Student: The target is a putative transposase DNA-binding domain protein from Bacillota.

Its sequence is: MGEIHGIAAVADTGEALVVTSRKLRSVKRLRNKKFKEIYQKRSRCKKGSRKWKKYTCAIARIGSKTDNQQRDILHKMSHKFVAWANDQGVKTTVVGDVEGVQRNTSRRNKKNLKQKRHSRGLNQKMSQWPFGLLLAYLTYKLAALGIDLIKIDESYTTQTCPVCGRKKKPSGRMYQCHCGYTCHRDVHGARNIYAKHKYGEIRALDWSIENIKYLRPAS

The starting minibinder is: MTQEERDRAFDRLLRRLMREGGEELAALFRPPEDADDDDDPGRWLVSPARMPEPYRDFVEFLRRQ

Predicted structure:
Amino acid sequence: MGEIHGIAAVADTGEALVVTSRKLRSVKRLRNKKFKEIYQKRSRCKKGSRKWKKYTCAIARIGSKTDNQQRDILHKMSHKFVAWANDQGVKTTVVGDVEGVQRNTSRRNKKNLKQKRHSRGLNQKMSQWPFGLLLAYLTYKLAALGIDLIKIDESYTTQTCPVCGRKKKPSGRMYQCHCGYTCHRDVHGARNIYAKHKYGEIRALDWSIENIKYLRPAS
Amino acid sequence: MTQEERDRAFDRLLRRLMREGGEELAALFRPPEDADDDDDPGRWLVSPARMPEPYRDFVEFLRRQ
Repeated sequence: MGEIHGIAAVADTGEALVVTSRKLRSVKRLRNKKFKEIYQKRSRCKKGSRKWKKYTCAIARIGSKTDNQQRDILHKMSHKFVAWANDQGVKTTVVGDVEGVQRNTSRRNKKNLKQKRHSRGLNQKMSQWPFGLLLAYLTYKLAALGIDLIKIDESYTTQTCPVCGRKKKPSGRMYQCHCGYTCHRDVHGARNIYAKHKYGEIRALDWSIENIKYLRPAS
Repeated sequence: MTQEERDRAFDRLLRRLMREGGEELAALFRPPEDADDDDDPGRWLVSPARMPEPYRDFVEFLRRQ
């Protein structure tokens, strides 16, 4: 997930959940636009000048405001998901991992580690990774209810057809395969993650997704 | 304790962990280093034992309520 717009989940009760926030997308887009404009203006100033310092303070203020907005939205989204999972009687939650490619390379080159270890830049950019923050929120909220969290490193879960095994990148709101299989894009990814965890492979479910609940955080 | 109070308390804890470099927190979401070739390297439990101590203490406090 390069940019978080929502949470999609399926449970083997036949229930699916999609939690979305229009505000989350808007906040990130507006922040990026404002930063681009201010960085351009600051780049024309002599470093350390009065105007340079003014623009630097503006960047910090906008960053702090948008971080607070993002945290509020992610708390509300994670709360809605965790409440739903608890109501389903879920004891184990499985979450995908978009960083799996990086892990494979790290195994071969771990021996030259230093103080900047594996995650350099991660500690300075944590607030810029909404999906990392969401994962931290999900972890503590699930753990407080005694629900286990399993991360799964799954490439191609959004691209793989569970019927024929062909890979196709989704291009719209629906995943569509040449074999005739179709599914809501977000639910498709979640069901493939479930199948990989449950069966060890992406395949058809032994049960049907019968209901999709759509939730939005109060704004 | 309300959900909003819990969220604010957790955010204070998280900011503290991030000021200290955030490596312990980042490690929580990576594969365990003791997971070997015989394990399934494609999935792992996000274990309470791997939580930074303040994070784990917060979770245990919430469970006792």

Tutor: Every structure and effect described here rests on a computed prediction, not a measurement.

Student: The first design has M51F, in a binder loop where methionine just grazes target T139 and A143. What happens?

Tutor: Predicted binding is essentially unchanged, so the starting sequence remains the working design. Phenylalanine rests more fully against both residues, but that apparently adds little.

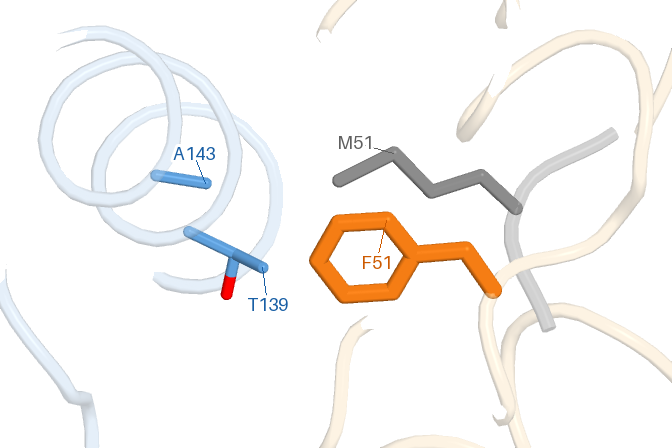
Binder M51F beside target T139 and A143, with the old side chain gray, the new one orange and target residues blue. Only one of the repeated predictions is pictured each time, with dashes for its possible hydrogen bonds; only those that persist from model to model count as bonds in the text.

Student: What about F10W? In the binder's first helix, F10 lies against target A136, Y137 and Y140.

Tutor: It is predicted to weaken binding greatly, and F10 stays. Tryptophan touches both tyrosines but loses A136, while binder Y55 loses target T139. The larger ring probably fits this spot poorly.

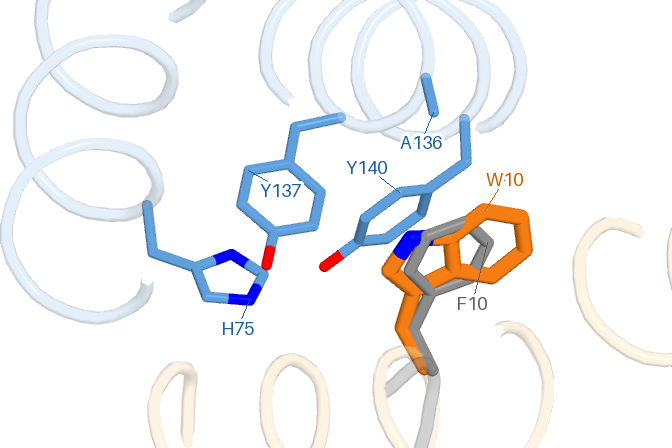
Binder F10W with target A136, Y137 and Y140.

Student: F58, in the binder's third helix, also leans on target Y140. How does F58L fare?

Tutor: Binding is predicted to weaken sharply, so it is dropped. Leucine makes no lasting target contact, and binder L62 loses target A144. Reaching Y140 may take the longer, aromatic side chain.

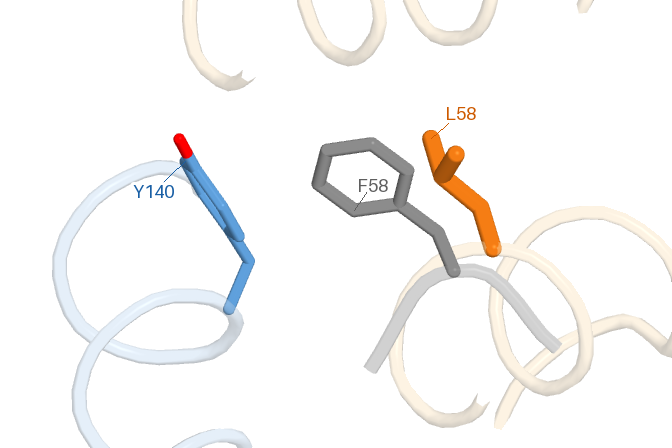
Binder F58L beside target Y140.

Student: Next come G21E, L45R and R63S together. Binder loop residue G21 has no stable target contact, strand residue L45 touches target D148, and third-helix R63 touches target A143 and A144, hydrogen-bonding to A143's backbone.

Tutor: The combination is predicted to weaken binding and is set aside. E21 finds no partner, R45 forms a salt bridge with D148, and S63 trades arginine's contacts for a hydrogen bond to A144's backbone. Lost packing may contribute, but no single substitution can be blamed.

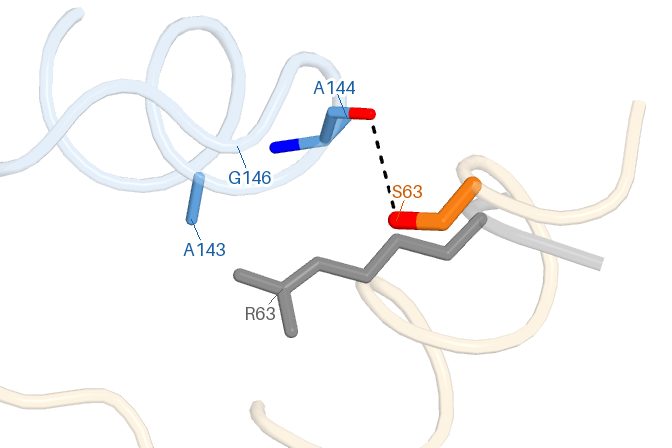
Binder R63S with target A143, A144 and G146.

Student: And D11N? In the binder's first helix, D11 sits against target H75 and hydrogen-bonds to it and Y137.

Tutor: This is predicted to weaken binding severely, so D11 stays. The binder can no longer be placed reliably. Asparagine is similar in size but neutral, suggesting that the charge or hydrogen-bond acceptors of aspartate matter here.

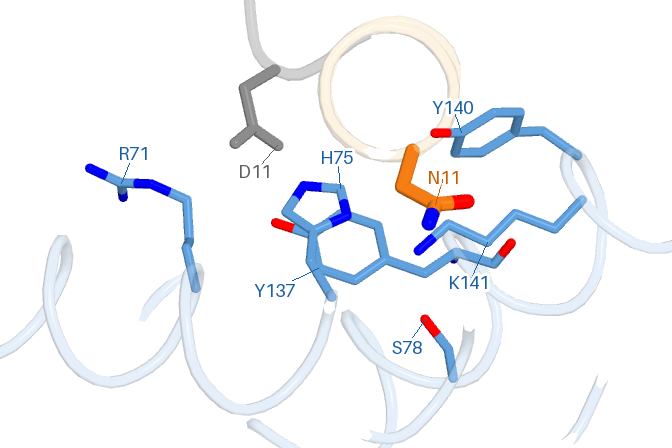
Binder D11N, overlaid on the earlier pose, near target R71, H75 and Y137.

Student: Further along that helix, M18 only brushes target M126. What does M18L do?

Tutor: It leaves predicted binding about level and is not kept. Leucine settles against M126, but exchanging these similarly sized hydrophobic residues seems to matter little.

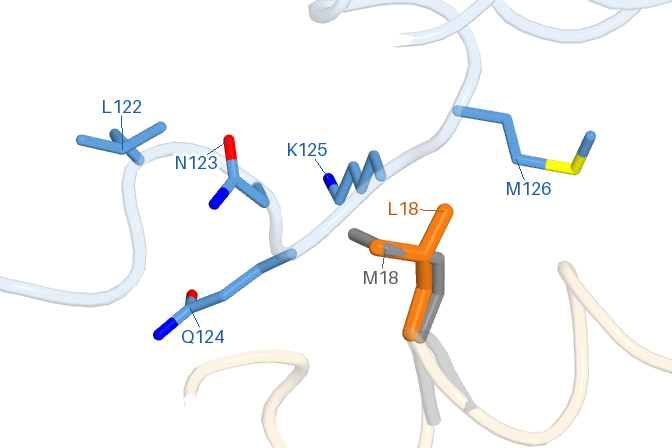
Binder M18L beside target L122 through M126.

Student: Then Y55W, in the binder's third helix. Tyrosine touches target T139 and Y140 and hydrogen-bonds to the backbones of A136 and Y140.

Tutor: Y55W is predicted to strengthen binding and enters the working design. Tryptophan gives up those hydrogen bonds but covers A136, T139 and Y140, while binder Q3 and D7 gain hydrogen bonds to Y140. A broader ring probably suits this face of the target helix.

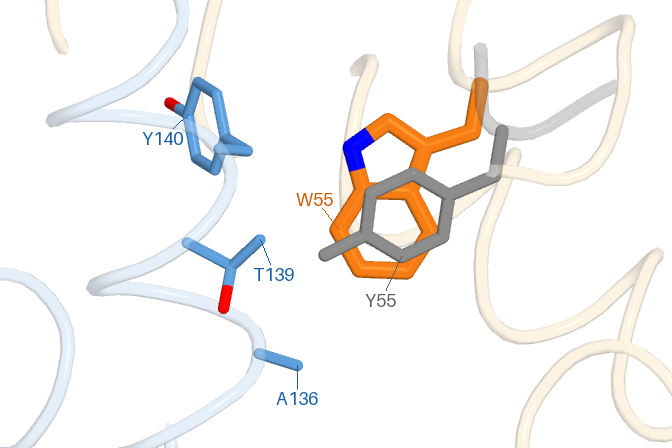
Binder Y55W with target A136, T139 and Y140.

Student: What of R43Y, W44Y and W55F together? On the binder's strand, R43 touches target I152 and hydrogen-bonds to H197, while W44 meets target K151 through both backbone pairing and packing. W55 has the contacts just described.

Tutor: They are predicted to weaken binding, and none is retained. Y43 touches target I150 and I152 without the H197 bond, Y44 preserves the K151 contacts, and F55 misses A136. Either loss could matter, but their effects cannot be separated.

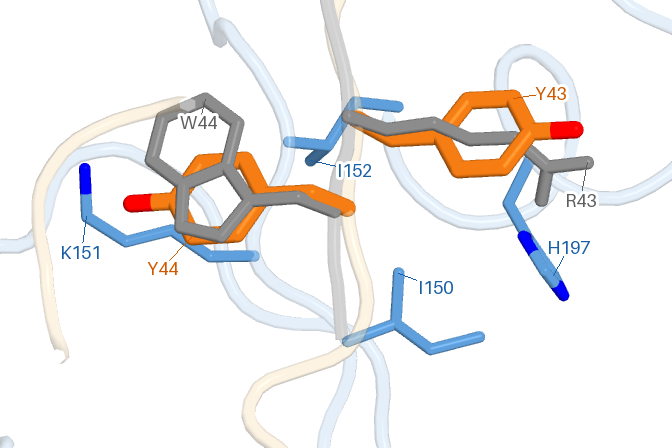
Binder R43Y and W44Y with target I150, K151, I152 and H197.

Student: Just before that strand, binder G42 shares a backbone hydrogen bond with target D153. How does G42S do?

Tutor: Serine is predicted to strengthen binding, so it joins W55 in the working design. The backbone bond persists. Elsewhere, binder A26 reaches target P130 and binder P48 reaches target A143, though the recently gained Y140 hydrogen bonds disappear. Serine may restrain the flexible loop; its own contacts do not explain the gain.

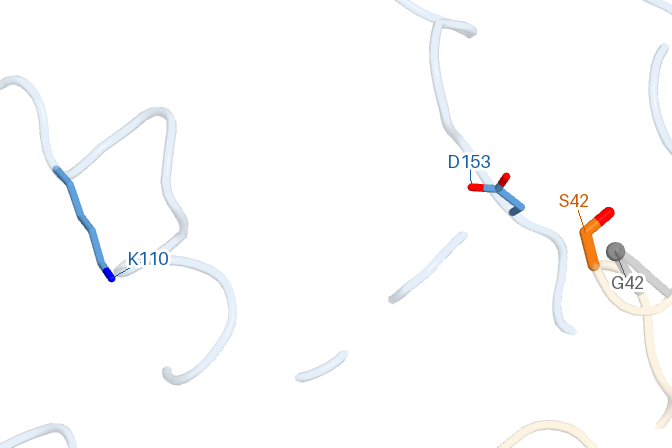
Binder G42S with target K110 and D153.

Student: And L45K, where the binder's strand leucine rests on target D148?

Tutor: Binding is predicted to weaken, so leucine stays. Lysine keeps that contact and adds a salt bridge, but binder M18, L25 and A26 lose contacts around target P130 and F131. The charge pair apparently cannot offset those losses.

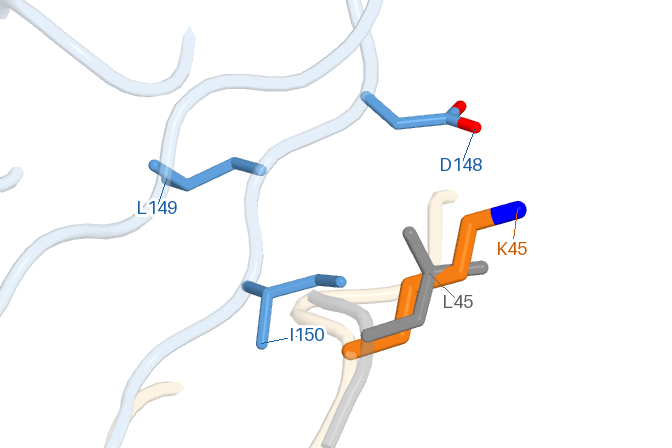
Binder L45K beside target D148, L149 and I150.

Student: Next are G22P, R43Q and V46I. In the binder's second helix, G22 has no regular target partner. R43 now touches only target I152, and loop residue V46 contacts target L149 and K151, pairing with L149's backbone.

Tutor: Together they are predicted to strengthen binding, and all enter the working design. P22 remains off the interface, Q43 adds a hydrogen bond to target H197, and I46 keeps valine's contacts while reaching target L135. Fuller packing, the added bond or a stiffer backbone could each contribute.

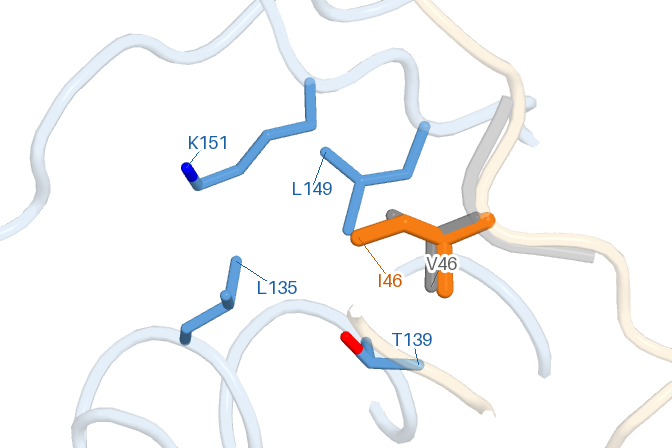
Binder V46I with target L135, T139, L149 and K151.

Student: Back at binder F10, which lies against target A136, Y137 and Y140, what does F10M do?

Tutor: It is predicted to weaken binding and is discarded. Methionine holds only Y140, and binder W55 and F58 also lose contacts. Taken with F10W, this suggests that the site prefers a ring of phenylalanine's size.

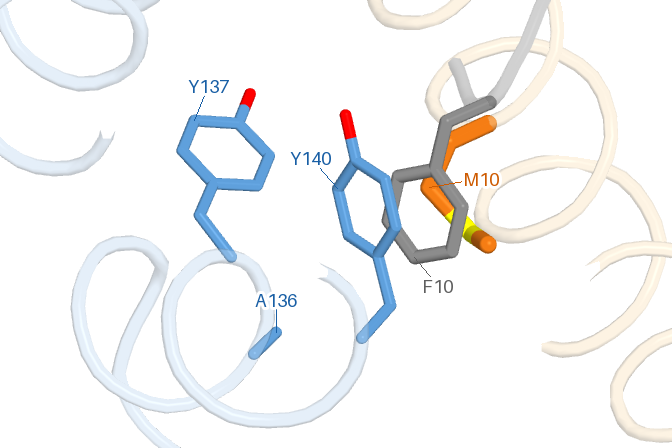
Binder F10M with target A136, Y137 and Y140.

Student: How about R6E, Q43N and I46F? In the binder's first helix, R6 skims target Y140. Q43 meets target I152 and H197, and I46 meets target L135, L149 and K151.

Tutor: That set is predicted to weaken binding greatly and is not adopted. No dependable arrangement of the complex emerges, so contacts cannot show which substitution is responsible.

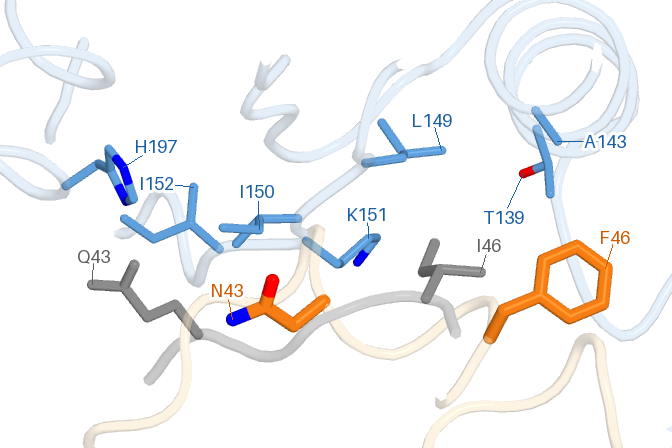
Binder I46F and Q43N, overlaid on the earlier pose, near target L149, K151, I152 and H197.

Student: And L14N, M18F and M51I? Binder L14 and M18, in the first helix, now both touch target W129, while M51 grazes target T139 and A143.

Tutor: Binding is predicted to weaken steeply, so the working design stands. The binder's placement becomes uncertain. Polar asparagine may suit W129 poorly, or phenylalanine may crowd it, but none of these substitutions is isolated.

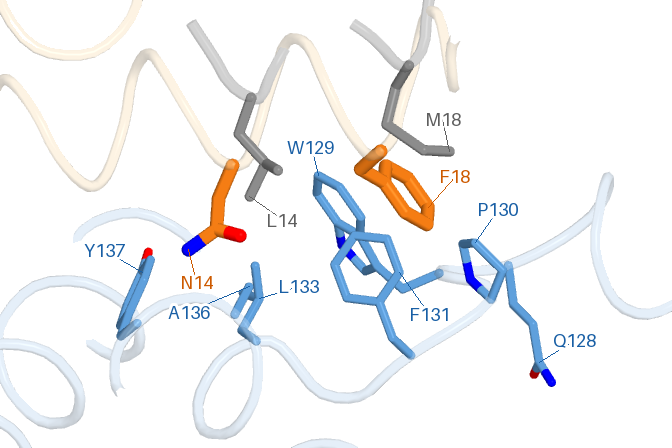
Binder M18F and L14N, overlaid on the earlier pose, near target W129, F131 and Y137.

Student: What does R6E do alone, given arginine's light contact with target Y140?

Tutor: By itself it is predicted to weaken binding greatly, so R6 stays. Again there is no reliable placement, which that faint contact does not explain. Another negative charge might disturb the already acidic start of the binder's helix. R6E could therefore account for the earlier result with Q43N and I46F, leaving their effects unknown.

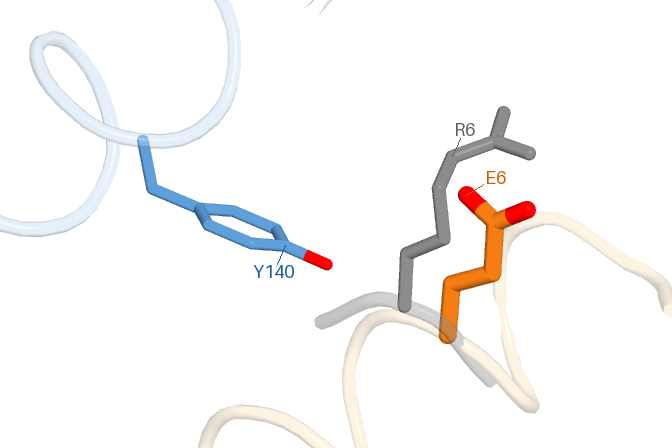
Binder R6E beside target Y140.

Student: Then Q43M, replacing the binder glutamine that touches target I152 and hydrogen-bonds to H197?

Tutor: Predicted binding hardly moves, and Q43 remains. Methionine loses the hydrogen bond but lies along target I150, I152, K196 and H197. Wider packing plausibly compensates.

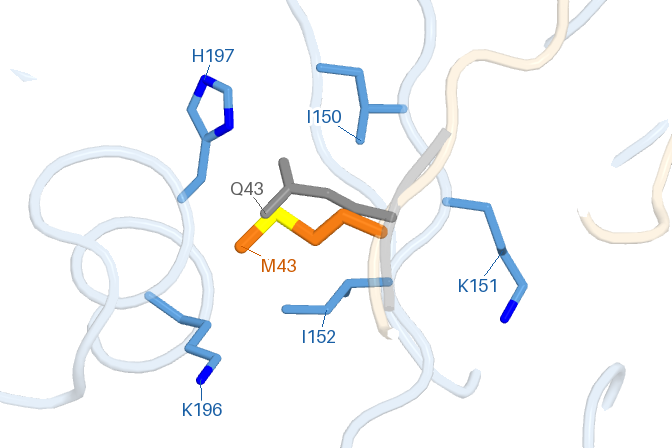
Binder Q43M with target I150, I152, K196 and H197.

Student: Binder R30 sits in a loop without any consistent target contact. What follows from R30Y?

Tutor: It is predicted to weaken binding by a wide margin and is left out. Tyrosine hydrogen-bonds to target M126's backbone, and the binder shifts, bringing its E33 to target K110 and its D37 to target R107. These contacts may come at the expense of a better overall fit.

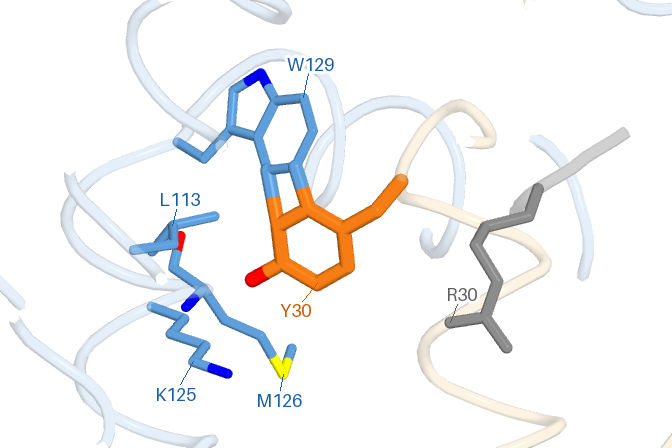
Binder R30Y near target K125, M126 and W129, with the old binder overlaid on the new pose.

Student: And M51S, at the binder loop methionine that brushes target T139 and A143?

Tutor: Serine is predicted to weaken binding drastically, so M51 stays. It makes no persistent target contact, and the binder adopts a different pose. Since phenylalanine is tolerated in the starting design, hydrophobic bulk here may support the binder's own shape.

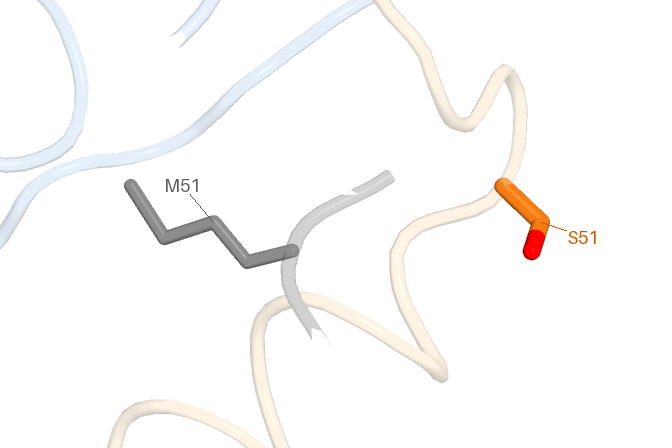
Binder M51S, with the old binder overlaid on the new pose and no target residue close enough to draw.

Student: Which design comes out best overall?

Tutor: The one carrying G22P, G42S, R43Q, V46I and Y55W. Together these are predicted to strengthen binding greatly over the start, with a confidently modelled interface.

Its sequence is: MTQEERDRAFDRLLRRLMREGPEELAALFRPPEDADDDDDPSQWLISPARMPEPWRDFVEFLRRQ

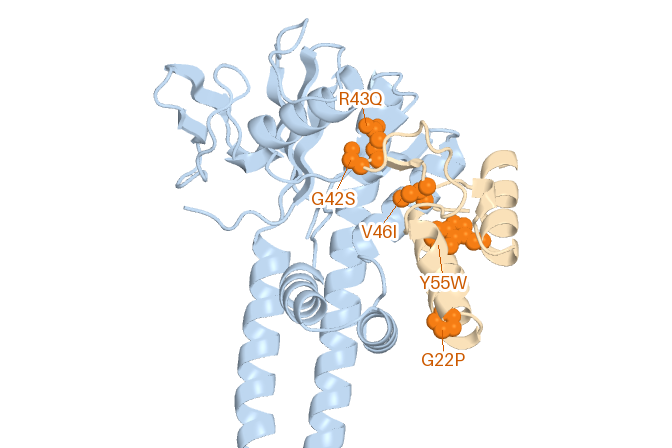
The final complex, with the target pale blue, the binder pale orange and side chains that differ from the start as orange spheres.

Student: So what does this target want from a binder?

Tutor: The predictions favor aromatic packing on the target helix around A136 to Y140, with phenylalanine at binder positions 10 and 58 and tryptophan at 55. Nearby, they favor aspartate at binder position 11, which engages target R71, H75 and Y137.

Along target L149 to D153, the favored design pairs backbones through binder S42, W44 and I46, with the isoleucine also reaching target L135. Binder position 43 accepts glutamine or methionine, while 45 does better with leucine than lysine. Hydrophobic binder residues L14, M18, L25, A26 and F29 cover the target's W129 to F131 loop.

The predictions argue against replacing the binder's F10 or F58 rings, neutralizing D11 or reversing R6's charge. They also favor keeping R30 and a bulky hydrophobic residue at 51, however little either touches the target.